Client: My nanobody covers a patch of strands and loops, bordered by a helix, on a pseudouridine synthase RsuA/RluA-like domain-containing protein from Mesangiospermae.

The target sequence is: MLQRKEFSEERKISKFYRALVTGILDDDEVVVTQPIGLVHYPGVAEGLYAACSSGKPAMSKVCVLERLAHQNHTLVQVEIHSGRPHQIRIHLAYIGHPLVDLEQAMLHQHILRQHR

The starting nanobody, numbered sequentially rather than by an antibody scheme, is: QVQLVESGGGSVQAGGSLRLSCAASGNISSIKAMGWFRQGPGKEREGVASILLNFGSTYYTDSVKGRFTISQDNAKNTIYLQMNSLKPEDTAMYFCAGLTSNYVSLLKPSGYDYWGRGTQVTVSS

Structure prediction before any mutation:
């Protein structure tokens, strides 16, 4: 049985982040729906959050702001509603475009936008 | 392993409405998104609307925003495309498609794994 929503439905609450990623994204917009969960590895007692098919639902909308061909980087805006731990890092790596600079991604957070 | 069957196409005068249906069967648990695509005479197939089945989020090409609505009935494993205020340029073969990947540009045909046979929509002026 399909579910329509797995996040809050009372209002549209969006968080926006800017991130610098490796490589050049071909598409102007990509939506990532890879679930995220706690994955246990040998030697790691508490596990690590990672892409996990049995994890909890997560959705990130990734939009290109600027392609920096000389650096082989892309500046993106990432929209999420309710995030899982490390969601932006995990999702960008999942699509083959991991973060170049985690500090820049954290510095460009855009908080809360109500929709009508 | 997944079958998609469209229905609801036909002929209508400009300004009219049609509702397309796409029933999914088979190994449907693998389907993450479904969408409607169209191909007019001499044109490439283009995305019209898509929906993320688990999240309910919808996406539309600019030319149909405000006129077309994609929706789902999870009890019937069916998606719909309500097409209002139809124009002659909406004339095309309309295809239902299913996506199994956890990332994609949701209006690009190259990302979709399963395709229906299509249903013809003809809008006369």
């Amino acid at each position: 049985m399909l579910q329509r929503k797995e996040f809050s439905e009372e209002r549209k609450i969006s968080k926006f982040y800017r991130a610098l990623v490796t490589g050049i994204l071909d598409d102007d917009e990509v939506v990532v729906t890879q679930p995220i969960g706690l994955v246990h590895y040998p030697g790691v007692a508490e596990g690590l959050y990672a892409a996990c098919s049995s994890g909890k639902p997560a959705m990130s909308k990734v939009c290109v702001l600027e392609r920096l061909a000389h650096q082989n980087h892309t500046l993106v805006q990432v929209e999420i509603h309710s995030g899982r731990p490390h969601q932006i890092r995990i999702h960008l790596a999942y699509i083959g475009h991991p973060l170049v600079d985690l500090e820049q991604a954290m510095l460009h957070q855009h908080i809360l936008r109500q929709h009508r | 392993q997944v079958q998609l069957v469209e229905s609801g196409g036909g002929s209508v005068q400009a300004g009219g409405s049609l509702r397309l249906s796409c029933a999914a069967s088979g190994n449907i648990s693998s389907i993450k998104a479904m969408g409607w695509f169209r191909q007019g005479p001499g044109k490439e197939r283009e995305g019209v609307a898509s929906i993320l089945l688990n999240f309910g989020s919808t996406y539309y090409t600019d030319s149909v925003k405000g006129r077309f609505t994609i929706s789902q009935d999870n009890a019937k494993n069916t998606i719909y495309l309500q097409m209002n205020s139809l124009k002659p340029e909406d004339t095309a073969m309309y295809f239902c498609a299913g996506l199994t990947s956890n990332y994609v540009s949701l209006l690009k045909p190259s990302g979709y794994d399963y395709w229906g046979r299509g249903t013809q929509v003809t809008v006369s002026s």

Consultant: Its CDR3 runs along target residues V30 to Q34, while CDR2 reaches the target loop from P57 to M59. All structures and binding effects here are computed, not measured.

Client: Each edit goes onto the running best nanobody. What does N54T in CDR2 do?

Consultant: It is predicted to be tolerated. Asparagine only grazes target R4, whereas threonine makes a backbone hydrogen bond with target E6, and binder I28 and N77 reach target M1. These extra contacts bring no clear benefit, so the starting design stays.

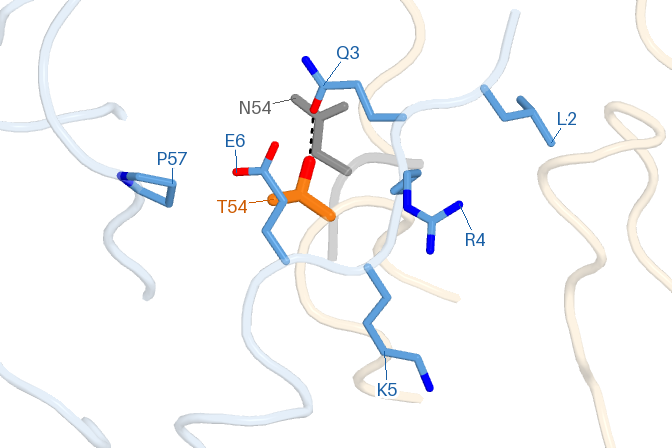
N54T, with the old side chain gray, the new one orange and target residues, including R4 and E6, blue. Throughout, dashed lines are the polar contacts of just the one model drawn; the discussion ignores those that don't recur across predictions.

Client: And N102L in CDR3?

Consultant: Predicted affinity is far lower. Asparagine hydrogen-bonds with target T33 and Q34 and rests against target Y94. Leucine yields no reliable bound arrangement, plausibly because its nonpolar side chain cannot replace the amide in that network. N102 stays.

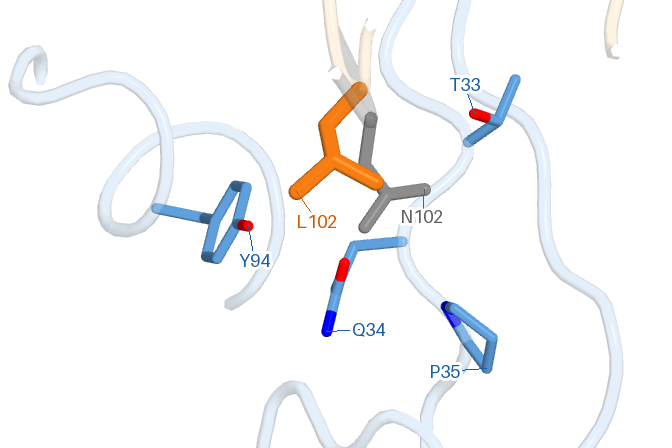
N102L beside target T33, Q34 and Y94.

Client: What about L106P, also in CDR3?

Consultant: This variant is expected to be a stronger binder and becomes the running best. Proline touches target V31 just as leucine does, while binder L52 loses its packing against target T33 and M59, and binder N102 its packing against T33. The contacts don't explain the gain; proline may stiffen the loop in a useful shape.

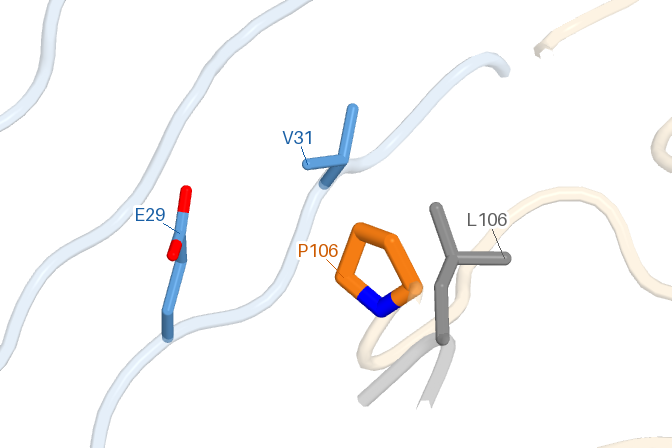
L106P beside target E29 and V31.

Client: How does K32Y in CDR1 fare?

Consultant: It is predicted to be severely damaging and is dropped. Neither residue holds a lasting contact with the target, and binder I28 and N74 actually gain contacts with target M1 and R4, so the cause is unclear.

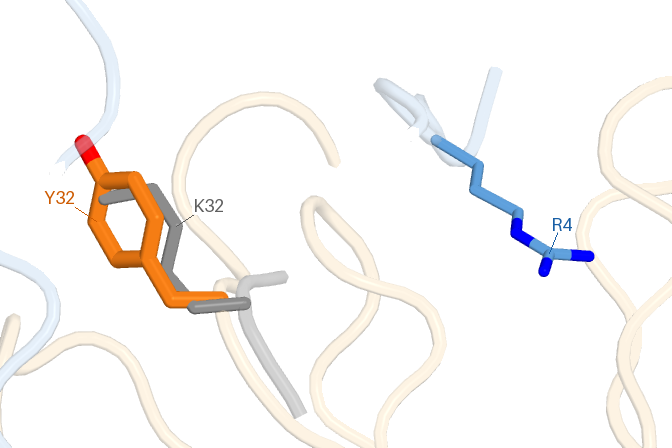
K32Y with target R4.

Client: And S29F in the same loop?

Consultant: Predicted affinity is essentially unchanged. Neither serine nor the much larger phenylalanine settles against the target, and S29 stays.

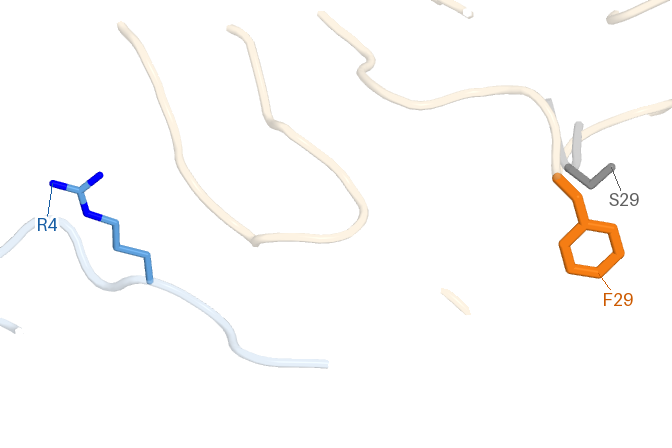
S29F with target R4.

Client: What happens with P106N?

Consultant: The variant is expected to be a much weaker binder. Proline's contact with target V31 gives way to packing and hydrogen bonds with target E29, while binder S105 loses its hydrogen bond to the E29 backbone. Both leucine and proline cover V31, which suggests that new polar bonds are a poor trade for this nonpolar contact. P106 is retained.

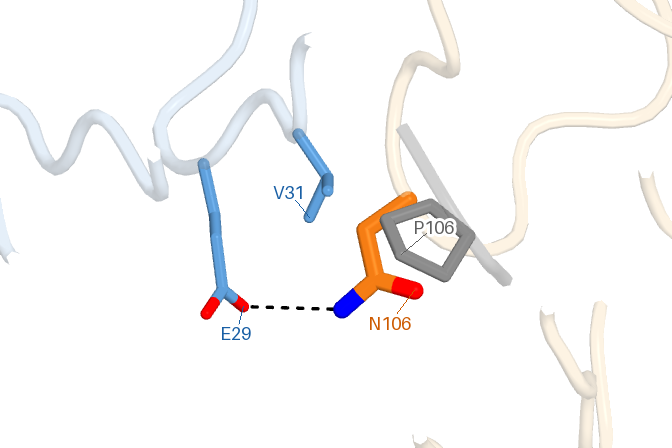
P106N beside target E29 and V31.

Client: What does S29L do?

Consultant: It is predicted to be tolerated, without a gain. Leucine brushes target M1 where serine has no stable partner, apparently too little to matter. The running best stands.

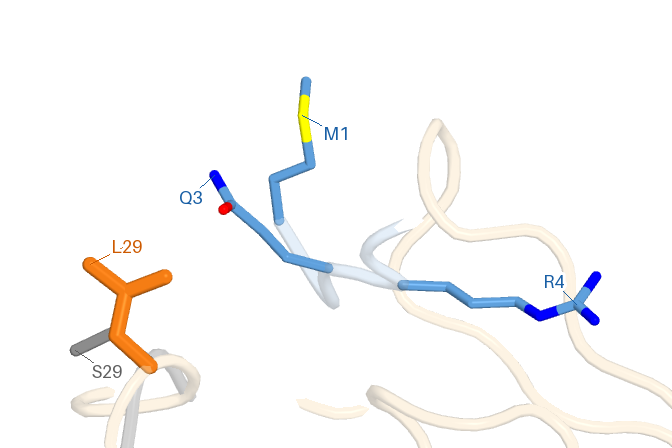
S29L with target M1, Q3 and R4.

Client: How about F55A in CDR2?

Consultant: Predicted affinity is much lower, so F55 stays. The ring lies against target T33, P57, A58 and M59, whereas alanine scarcely reaches M59. A methyl group probably leaves most of that surface uncovered.

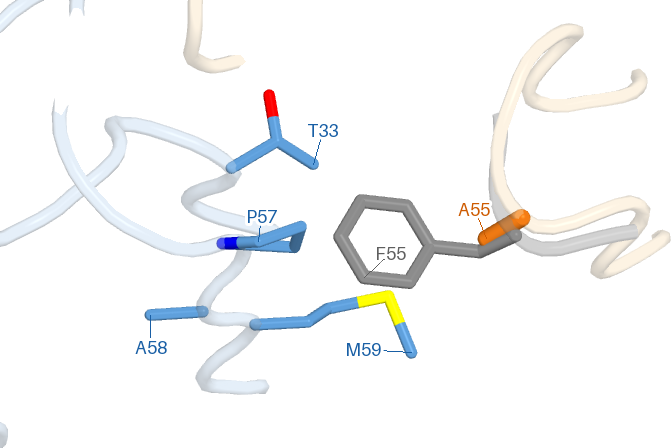
F55A beside target T33, P57, A58 and M59.

Client: And nearby L53R?

Consultant: That edit is predicted to be damaging and is set aside. Leucine rests on target L2, but arginine finds no consistent partner. The nanobody also shifts, and its N102 loses a backbone hydrogen bond with target Q34. A long, charged side chain seems ill suited to this nonpolar contact.

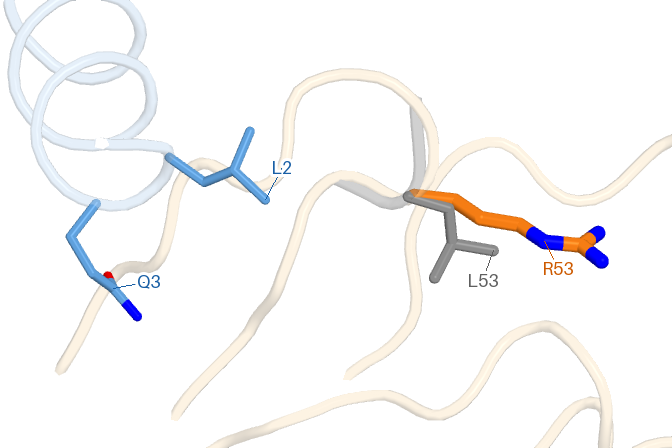
L53R with target L2 and Q3.

Client: What about K32Q?

Consultant: Predicted affinity is lower, though the drop is smaller than with tyrosine. Glutamine, like lysine, makes no persistent target contact. Lysine may contribute through its charge or by supporting the loops, but the contacts cannot tell us. K32 stays.

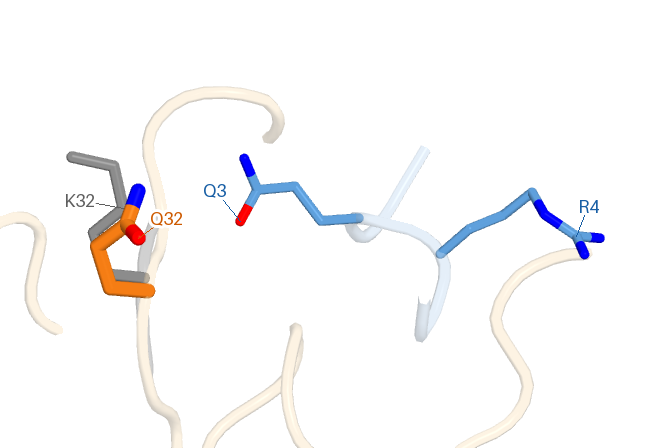
K32Q with target Q3 and R4.

Client: How does Y103F in CDR3 compare?

Consultant: It is expected to bind about equally well and is not adopted. Phenylalanine keeps tyrosine's contacts with target V30, V32 and I95 and adds Y94, while binder I28, N54 and N74 pick up contacts near the target's N-terminus. The ring appears to matter more than the hydroxyl at this stage.

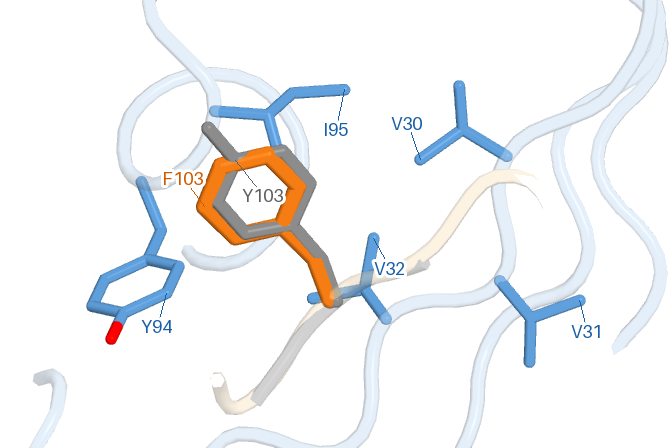
Y103F beside target V30, V32, Y94 and I95.

Client: And S30Q in CDR1?

Consultant: Predicted affinity stays about level. Neither side chain engages the target consistently, so the longer polar group seems to add nothing. S30 remains.

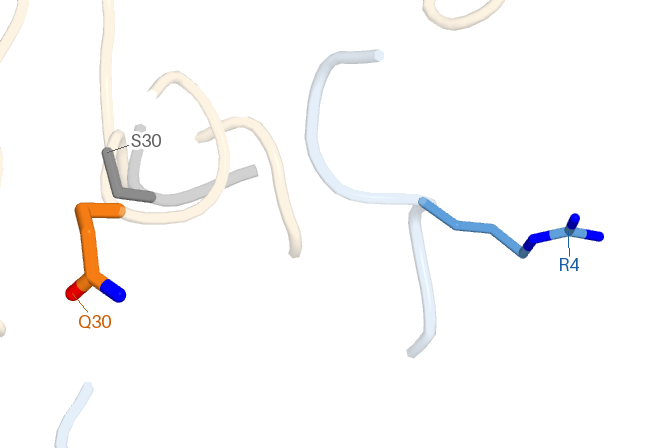
S30Q with target R4.

Client: What comes of L53N?

Consultant: The variant is expected to be a weaker binder. Asparagine touches target M1 in place of leucine's contact with target L2. Together with arginine, this suggests that the position prefers a hydrophobic side chain to a polar one, charged or not. L53 is kept.

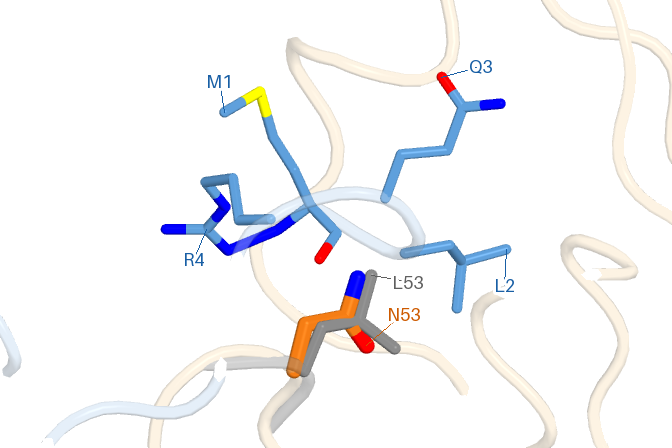
L53N with target M1 and L2.

Client: What does V104I in CDR3 do?

Consultant: It is predicted to be advantageous and joins L106P in the running best. Isoleucine preserves valine's backbone hydrogen bond with target V31 and adds packing against target V31 and T33, so its extra carbon probably fills space along the strand.

Its neighbours adjust too. Binder N102 exchanges one hydrogen bond to target T33 for another and regains packing there, but loses its backbone bond with target Q34. Binder Y103 gains a hydrogen bond to target D27 and loses contact with target V32.

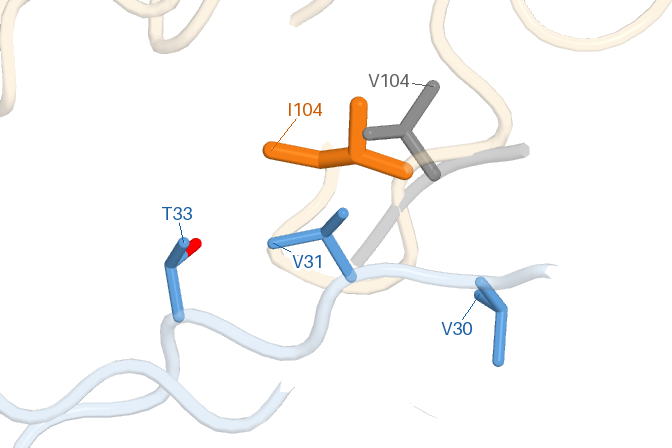
V104I beside target V30, V31 and T33.

Client: How about L52G in CDR2?

Consultant: It is predicted to be highly damaging. In the running best, leucine leans on target V31; with glycine, the nanobody cannot be placed with confidence. Removing the side chain may both leave a gap and loosen CDR2, and L52 stays.

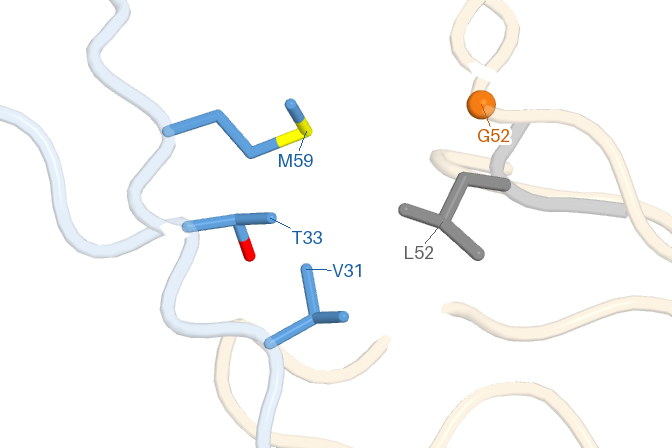
L52G with target V31, T33 and M59.

Client: And S105V in CDR3?

Consultant: Predicted affinity is higher, making this variant the running best. Serine hydrogen-bonds to target D27, whereas valine sits against that residue. A hydrogen bond that competes with water may be worth little, and branched valine may cover more surface or favor an extended backbone.

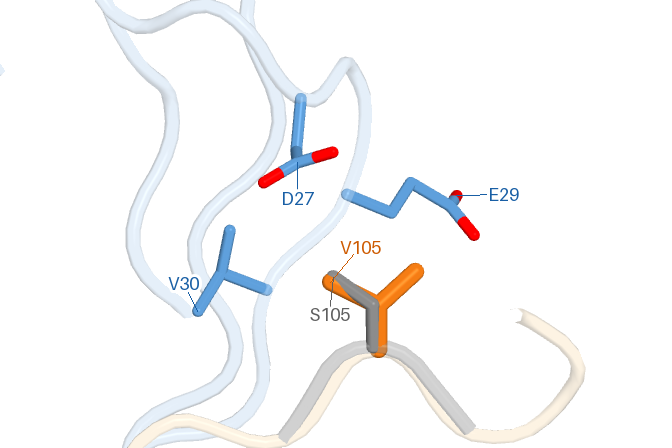
S105V beside target D27, E29 and V30.

Client: What about L52I?

Consultant: It is predicted to be tolerated but is not carried forward. Isoleucine trades leucine's contact with target V31 for glancing ones with target T33 and M59. Set beside glycine, this suggests that hydrophobic bulk matters more here than exact shape.

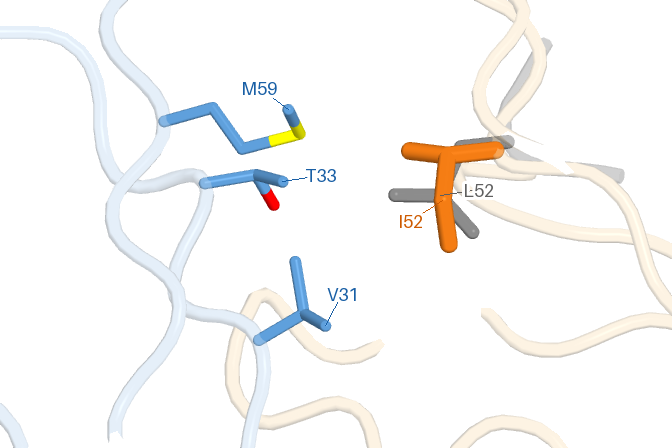
L52I with target V31, T33 and M59.

Client: Which design comes out best overall?

Consultant: The one carrying V104I, S105V and L106P, all in CDR3. It is expected to be a much stronger binder than the start, and its interface is predicted with confidence.

Its sequence is: QVQLVESGGGSVQAGGSLRLSCAASGNISSIKAMGWFRQGPGKEREGVASILLNFGSTYYTDSVKGRFTISQDNAKNTIYLQMNSLKPEDTAMYFCAGLTSNYIVPLKPSGYDYWGRGTQVTVSS

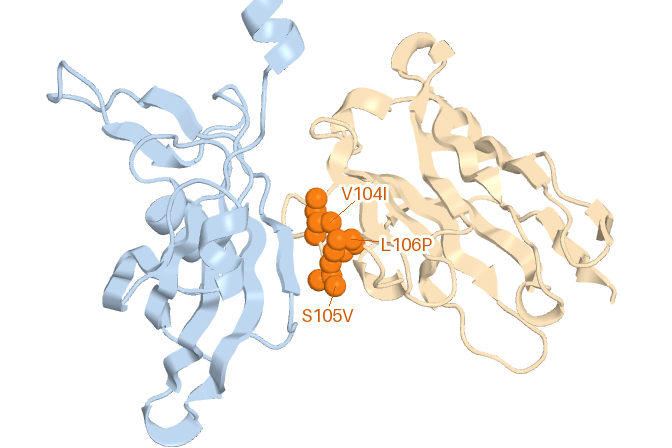
The whole final complex, with the target pale blue, the binder pale orange and the side chains changed by V104I, S105V and L106P as orange spheres.

Client: So what does this target want from a binder?

Consultant: The predictions favor a CDR3 that pairs its backbone with target V31 and T33. In the binder, that goes with a polar N102 for target T33 and Q34, and an aromatic ring at 103 for target V30 and I95. Nonpolar residues follow: I104 over target V31 and T33, V105 against target D27, and P106 on V31. Binder K108 forms a salt bridge with D27, though no variant tests it. In CDR2, the predictions favor the large F55 ring against target T33 and P57 to M59, leucine or isoleucine at 52, and leucine at 53.

They argue against stripping the side chains from binder positions 52 or 55, putting polar residues at 53 or asparagine at 106, swapping N102 for leucine, or replacing K32, despite its lack of steady contacts. The edits at binder positions 29, 30 and 54 offer no predicted gain, and extra contacts with the target's N-terminus are no sign of one.